The starting design was an 83-residue helical minibinder against a copper-binding protein from Alphaproteobacteria. All the complexes here were modeled, and the binding outcomes drawn from them are predictions, not measurements.

Target sequence: MQRLTRREVSALLGAGLLAPLAAQARAADAKDTRDASSEDHNAQTHVIDIRRATFEPGTLTIKAGDHITWVNHDIAPHTATEMEGEWDTGALKRGETGTLTFDTEGTHAYYCVFHPHMTGKIIVTA

Starting binder: QPLEDMSRAEFRRYMERQFRRYGPLARRFRRSGDPEKRQAGRFFLNFMGYYARFPDIFYEAARTDPAFRENVFAMLERLDALQ

Structure prediction before any mutation:
């Protein structure tokens, strides 16, 4: 029962972080929408573990419509942030997760904002 | 003063100084035809936007994470090098 505060809106639009429309995966319920469009694929959820400042796996291939959950096992905070700012998990503290849905074919390079040499890649296929 | 020794207020002032110093350059770089400048500008602006949203996490990282501290300096040095 609550309203978004002005602070929450400002944080989403803060200077320098530009992932306005692509990053906010909703809890995807693909029950009826995906079954009709894919004869041999139901949307899958893949896991990327973050350990020792590394995305595991570093390269992940998925099908369009699939979901990815990042899980941070490090004490240090991490993000998964697409190189051009198209999507972002937000900051993940130890034990926190972030889930995004990838609907469009393509390749996404991403990194951690806290640790920019920490990189990964998502390949989305048909 | 090393980042790990700053109070929260000192760290906030340090981060605000870096944004004032490099913010205009990073915005110009983001619009550049040079892909290295665009990346450096975007990385800086993303970093500062995250700081604005999550200042406590950044402060704790400055105290406890040597790799984070090195990355802060490397980011600023790259902006200077590309200028």
């Amino acid at each position: 029962m609550q309203r978004l505060t002005r602070r929450e809106v400002s944080a989403l639009l803060g200077a320098g972080l530009l992932a306005p429309l692509a990053a906010q995966a909703r809890a995807a319920d693909a029950k009826d929408t995906r079954d009709a469009s894919s004869e041999d694929h139901n949307a899958q959820t893949h896991v990327i573990d973050i350990r020792r400042a590394t995305f595991e796996p570093g390269t992940l291939t998925i099908k369009a419509g699939d979901h990815i959950t990042w899980v941070n096992h490090d004490i240090a905070p991490h993000t998964a942030t697409e190189m051009e700012g198209e999507w972002d998990t937000g900051a993940l503290k130890r034990g926190e997760t972030g889930t995004l849905t990838f609907d469009t074919e393509g390749t996404h390079a991403y990194y951690c904002v806290f640790h920019p040499h920490m990189t990964g890649k998502i390949i989305v296929t048909a | 003063q090393p980042l790990e020794d700053m109070s929260r207020a000192e760290f906030r002032r340090y981060m605000e100084r870096q944004f004032r110093r490099y913010g205009p350059l990073a915005r110009r770089f983001r619009r550049s035809g040079d892909p290295e400048k665009r990346q450096a500008g975007r990385f800086f602006l993303n970093f500062m936007g995250y700081y604005a949203r999550f200042p406590d996490i950044f402060y704790e990282a400055a105290r406890t994470d040597p790799a984070f501290r090195e990355n802060v300096f490397a980011m600023l040095e790259r902006l200077d090098a590309l200028q």

The binder sat mostly on target loops. Its second helix lay across target Thr79, Met83, Glu84 and Asp88 and reached the strand residue Tyr111, while its third and fourth helices gathered around target Pro77, Phe114 and Pro116.

The first binder mutation, Arg31Ala, removed a helix 1 side chain that had no lasting contact with the target. It was predicted to be a wash. Alanine made no contact either, and binder Arg42 lost its hydrogen bond to the target Glu84 backbone at no apparent cost. The starting sequence remained the working design.

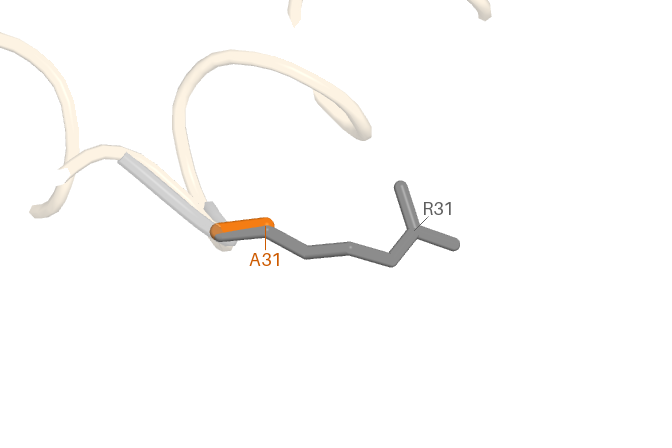
Arg31Ala, with the old side chain gray and the new one orange; target residues, blue in close-ups, are too distant to appear here. In every panel, a dashed line is a polar contact in that particular model; the text counts only contacts that most of the models share.

Ile57Met changed a helix 3 residue that rested against target Pro77, Lys93 and Phe114. Were the binder to take it on, the expected result would be no change in binding. Methionine kept those neighbors and added target Ala91, so extra reach seemed to buy nothing. Ile57 stayed.

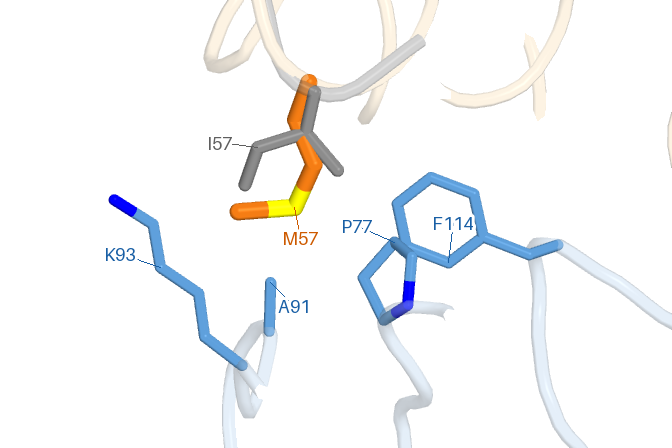
Ile57Met beside target Pro77, Ala91, Lys93 and Phe114.

Asn46Lys + Tyr50Met + Phe58Leu came next. Asn46 had hydrogen-bonded to target Tyr111, Tyr50 had covered target Thr79, Gly90, Ala91 and Val113 while bonding to Asp88, and Phe58 had touched target Phe114. This mutant was predicted to stick far worse than the working design. It could not be placed reliably on the target, so no single mutation could be blamed.

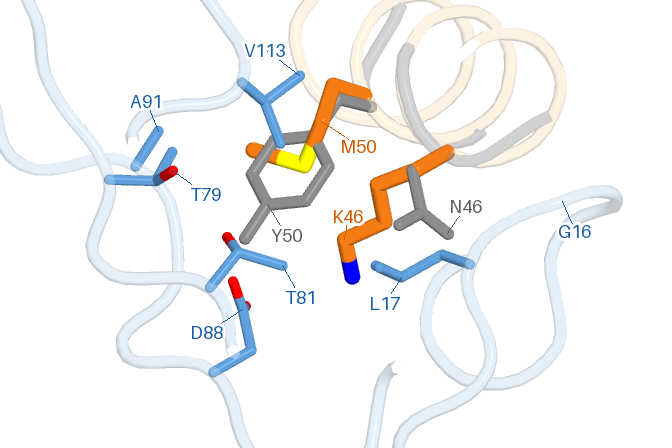
Tyr50Met and Asn46Lys, laid onto the earlier pose near target Thr79, Thr81, Asp88 and Val113.

In Met15Ala + Ile57Leu + Asn71Phe, Met15 had no regular partner, Ile57 lay against target Pro77, Lys93 and Phe114, and Asn71 bonded to the target Phe114 backbone while touching Pro116. The combination was computed to be a large setback. The binder shifted, Leu57 lost target Lys93, and Phe71 kept only target Pro116. A phenyl ring cannot replace an amide's hydrogen bond, which may have contributed.

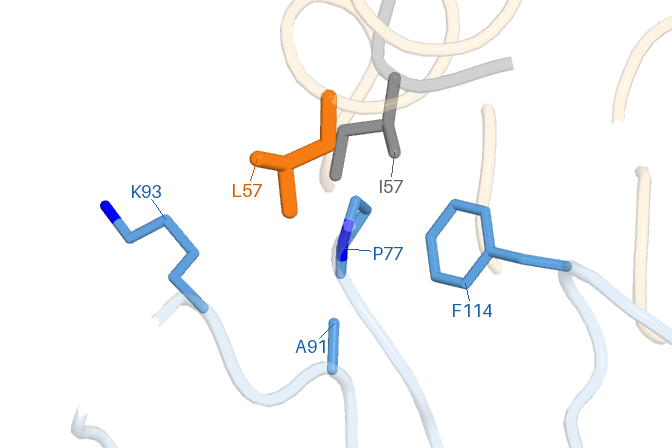
Ile57Leu with target Pro77, Ala91, Lys93 and Phe114.

Ile57Val shortened that same helix 3 side chain by one carbon. Were the binder to adopt it, the predicted result would be an improvement in binding. Valine held target Pro77 and Phe114 but let go of Lys93, and binder Phe54 gained a contact with target Gly90. Perhaps the smaller residue let the neighboring loop settle closer in this background. This mutant became the working design.

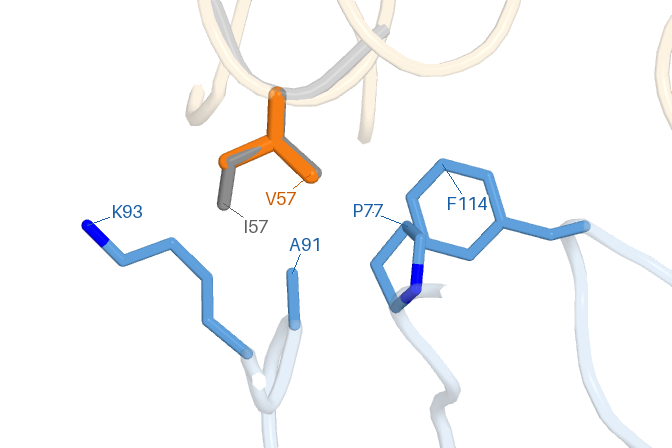
Ile57Val among target Pro77, Ala91, Lys93 and Phe114.

Asn71Gln lengthened the helix 4 amide that bonded to the target Phe114 backbone and leaned on Pro116. The binder bearing it was modeled as sticking far worse than the working design. Glutamine still touched target Pro116 but missed the hydrogen bond, and as the pose shifted, binder Arg42 lost target Glu84 and binder Phe43 lost target Met83. With the amide chemistry unchanged, length was the likely problem.

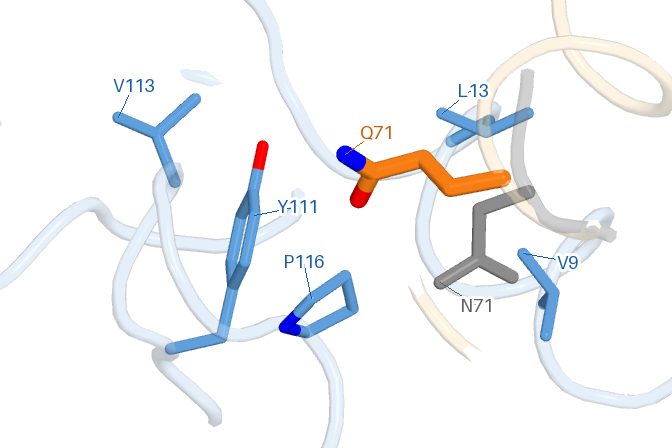
Asn71Gln near target Tyr111, Val113 and Pro116.

Asn46Asp + Arg53Ile + Phe68Ile altered the partner of target Tyr111, an arginine that now touched target Leu18 and paired with Asp88, and a ring resting on target Phe114. It was likely a major setback, by prediction. No dependable pose emerged. Adding a negative charge and removing a positive one near acidic target loops was a plausible cause, though neither was isolated here.

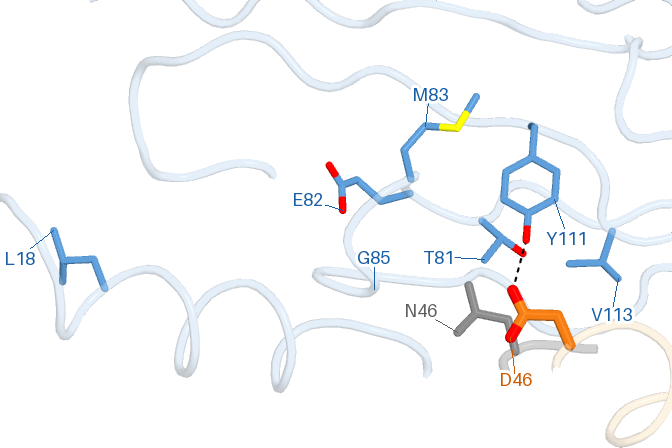
Asn46Asp with target Thr81, Glu82, Met83 and Tyr111.

Phe43Leu replaced the helix 2 ring lying across target Met83, Tyr111 and Pro116. Taking it on would, in the model, leave binding about the same. Leucine reached only target Tyr111, while binder Arg30 picked up a salt bridge to target Glu84 that may have offset the lost packing. Phe43 was retained.

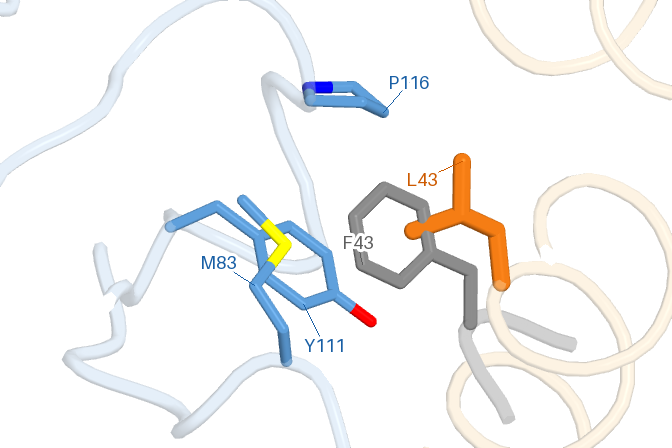
Phe43Leu beside target Met83, Tyr111 and Pro116.

Arg42His changed the helix 2 residue that held target Glu84 through packing, a salt bridge and a backbone hydrogen bond. The mutant was predicted to hold the target much more weakly than the working design. Histidine touched only target Gly85, and the shifted binder lost its links from Phe43, Asn46 and Arg53 to target Met83, Tyr111 and Asp88, respectively. Shorter and mostly neutral, histidine probably could not anchor this end of the helix.

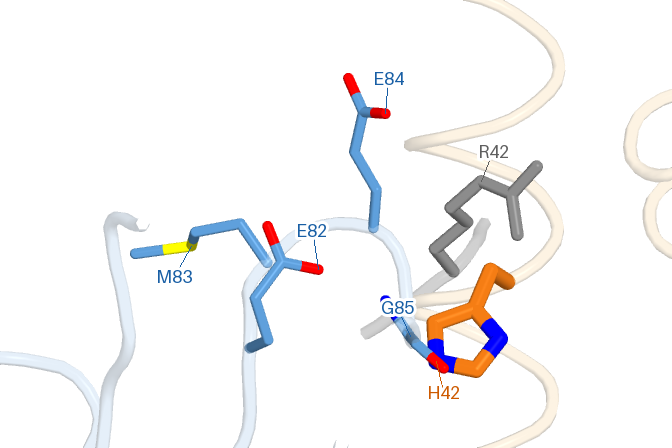
Arg42His at target Glu82, Met83, Glu84 and Gly85.

Asn46Met + Phe54Thr + Phe58Trp replaced the hydrogen-bond partner of target Tyr111, the loop ring on target Gly90 and Ala91, and a ring on target Phe114. The prediction was a large setback. In a shifted pose, Met46 touched target Thr81 without the old bond, Thr54 had no steady partner, and Trp58 met target Val113 and Phe114. The losses at 46 and 54 could each have mattered.

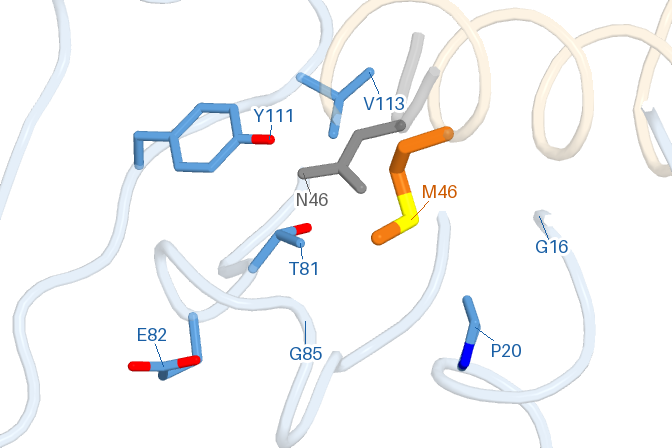
Asn46Met near target Thr81, Glu82, Tyr111 and Val113.

Phe19Gly + Arg27Ser + Tyr50Met spanned two helices. In helix 1, Phe19 had touched target Leu4 and Leu12, while Arg27 had no consistent contact. Tyr50 by now lay on target Thr79 and Val113 and hydrogen-bonded to target Thr81, Asp88 and the Gly90 backbone. Were the binder to take on all three, the predicted result would be a large improvement in binding.

Gly19 and Ser27 made no steady contacts, and Met50 covered target Thr79, Asp88, Gly90 and Val113 without hydrogen bonds. The pose shifted, bringing binder Asn46 onto target Thr81 and binder Ala61 onto target Pro77. A flexible methionine, or release of the target's N-terminal segment, may have allowed closer seating. The credit could not be divided, and Tyr50Met had also appeared in a much poorer combination. All three joined Val57 in the working design.

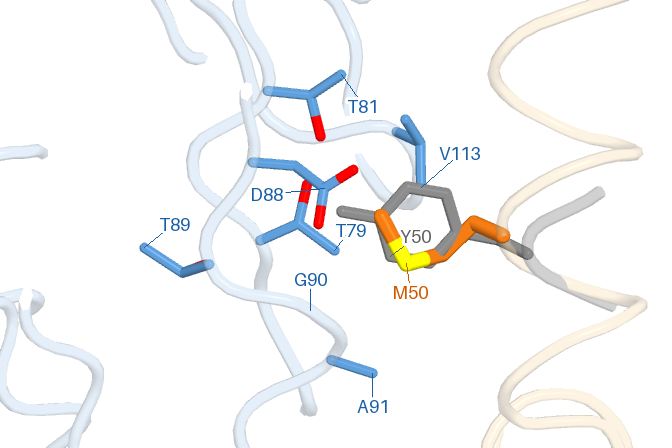
Tyr50Met over target Thr79, Thr81, Asp88, Gly90 and Val113.

Val57Ile restored the original residue where valine now touched target Pro77, Ala91, Lys93 and Phe114. This binder was expected to stick about as well as the working design. Isoleucine kept those contacts and added target Met1, suggesting that valine's earlier advantage depended on its surroundings. Val57 stayed.

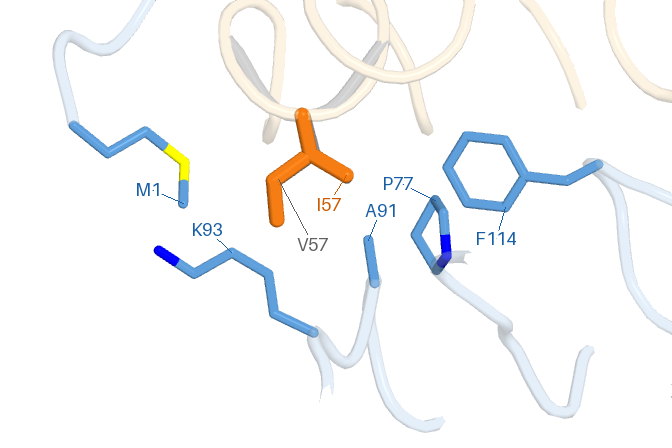
Val57Ile with target Met1, Pro77, Ala91, Lys93 and Phe114.

Arg53Leu replaced the helix 2 arginine that formed a salt bridge with target Asp88. It was computed to be a severe setback. The binder took a different pose altogether, with Leu53 against target Met83. The charge pair had probably helped fix the helix's position, which a hydrocarbon side chain could not do in the same way.

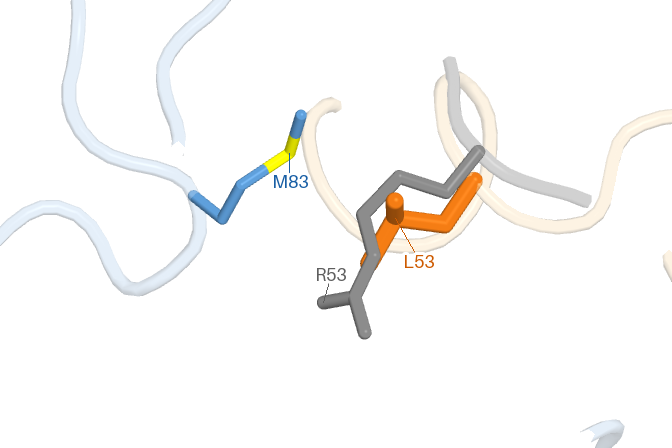
Arg53Leu beside target Met83.

Phe58Trp + Asp65Glu + Asn71Leu changed three residues around one target loop. Phe58 rested on target Phe114, Asp65 hydrogen-bonded to target His115, and Asn71 bonded to the target Phe114 backbone. Adopting them would bring a large predicted loss of binding. The binder docked differently, with Trp58 and Glu65 lacking stable partners and Leu71 on target Leu13. Losing Asn71 was a reasonable suspect, given the glutamine result.

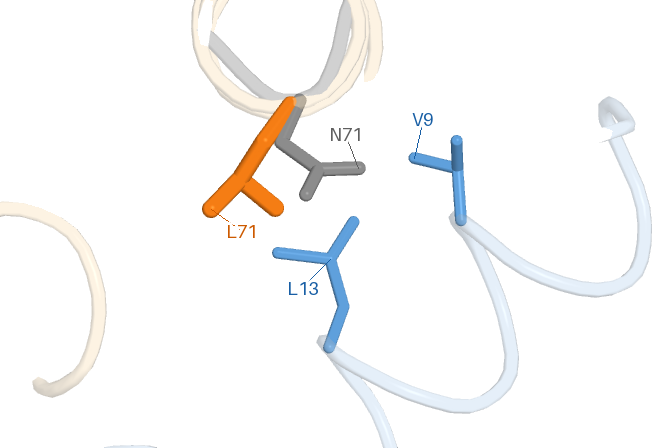
Asn71Leu near target Val9 and Leu13.

Ala67Ser added a hydroxyl to a helix 4 residue that only grazed target His115. The mutant was modeled as sticking about as well as the working design. Serine brushed the same histidine, apparently too peripheral to matter, and was not kept.

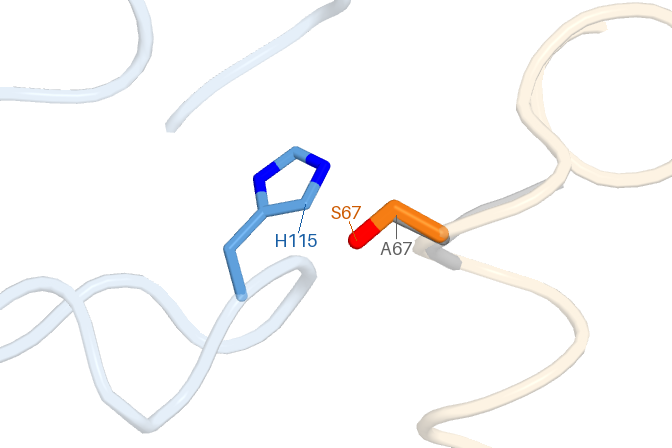
Ala67Ser next to target His115.

Phe68Ser removed a helix 4 ring from against target Phe114. It was likely a wash in predicted binding. Serine still touched that residue, although binder Val57 no longer did. Binder Phe47 gained target Val113, and Asn71 moved its hydrogen bond to the target Val113 backbone, adjustments that may have compensated. Phe68 stayed.

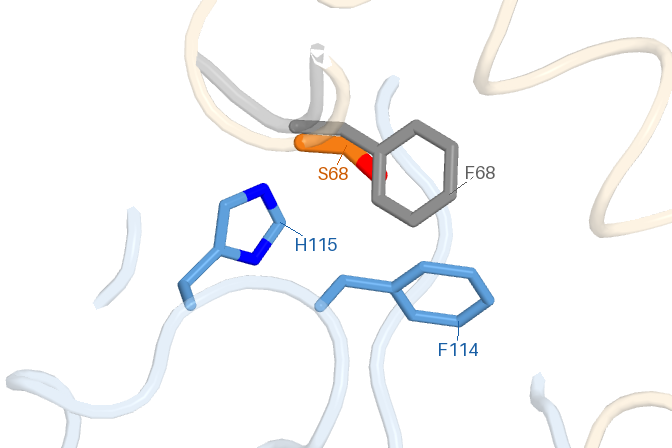
Phe68Ser with target Phe114 and His115.

Phe43Ile + Asn46Leu + Met50Arg altered the contact face of helix 2. Phe43 had met target Met83, Tyr111 and Pro116, Asn46 had met target Thr81 and Tyr111, and Met50 had covered the patch around target Asp88 and Val113. Were the binder to carry this set, the expected result would be a heavy loss of binding. The model gave no trustworthy placement, so contacts could not explain it.

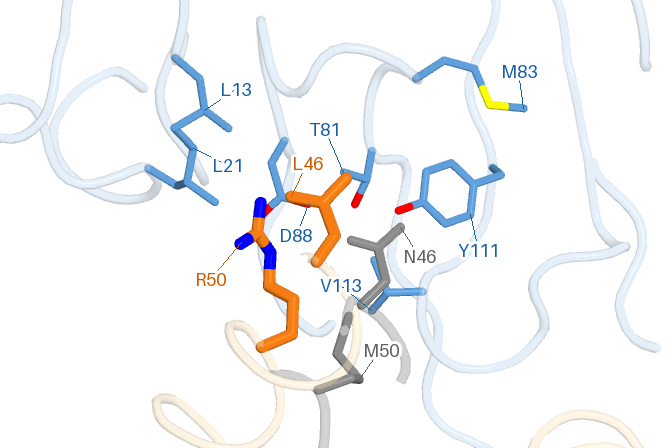
Met50Arg and Asn46Leu near target Thr81, Met83, Asp88, Tyr111 and Val113.

Phe43Trp + Val57Asp + Phe68Leu changed the ring on target Met83, Tyr111 and Pro116, along with two residues touching target Phe114. The binder bearing them was predicted to stick far worse than the working design. It moved to the target's N-terminal segment, where Trp43, Asp57 and Leu68 met target Leu17, Leu4 and Leu13, respectively. Burying a carboxylate against target Pro77 and Phe114 would probably have been costly, though Val57Asp was never tested alone.

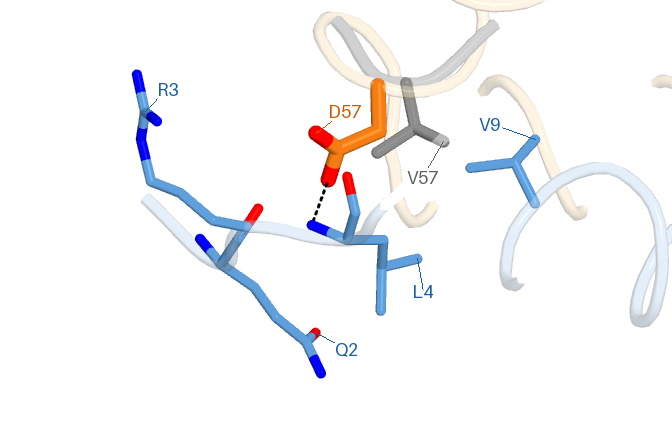
Val57Asp beside target Gln2, Arg3, Leu4 and Val9.

The best design overall carried Phe19Gly + Arg27Ser + Tyr50Met + Ile57Val. It was predicted to bind far better than the start, with a confidently modeled interface.

Final binder: QPLEDMSRAEFRRYMERQGRRYGPLASRFRRSGDPEKRQAGRFFLNFMGMYARFPDVFYEAARTDPAFRENVFAMLERLDALQ

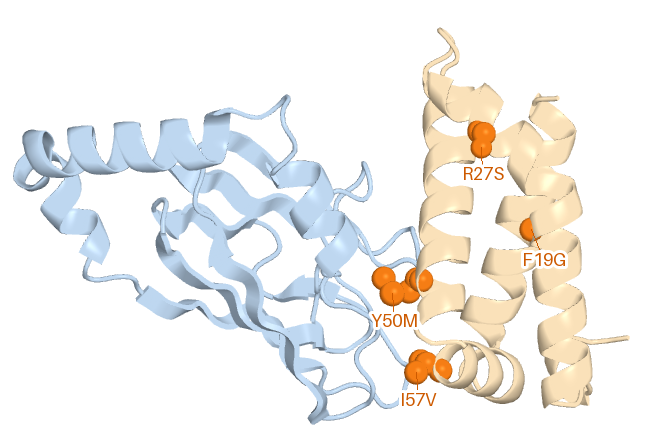
The final complex, with the target pale blue, the binder pale orange and side chains that differ from the start as orange spheres.

For this target, the predictions favored well-placed polar anchors around a hydrophobic center. The clearest were binder Arg42 and Arg53, paired with target Glu84 and Asp88, and binder Asn71, whose short amide reached the target backbone at Phe114. A single substitution at each caused a large predicted loss. Binder Asn46, facing target Tyr111, also looked worth keeping, although it was only changed in combinations.

Between the anchors, the models favored nonpolar side chains: a modest one such as valine at binder position 57, against target Pro77 and Phe114, and methionine at 50, at least alongside Gly19 and Ser27. Binder Phe54, Phe58 and Asp65 kept their contacts but were never tested singly, while positions 43 and 68 tolerated leucine and serine, respectively, without gain. The predictions argued against neutralizing either anchoring arginine or lengthening Asn71 and, less firmly, against putting acids at 46 or 57 or replacing several central contacts at once.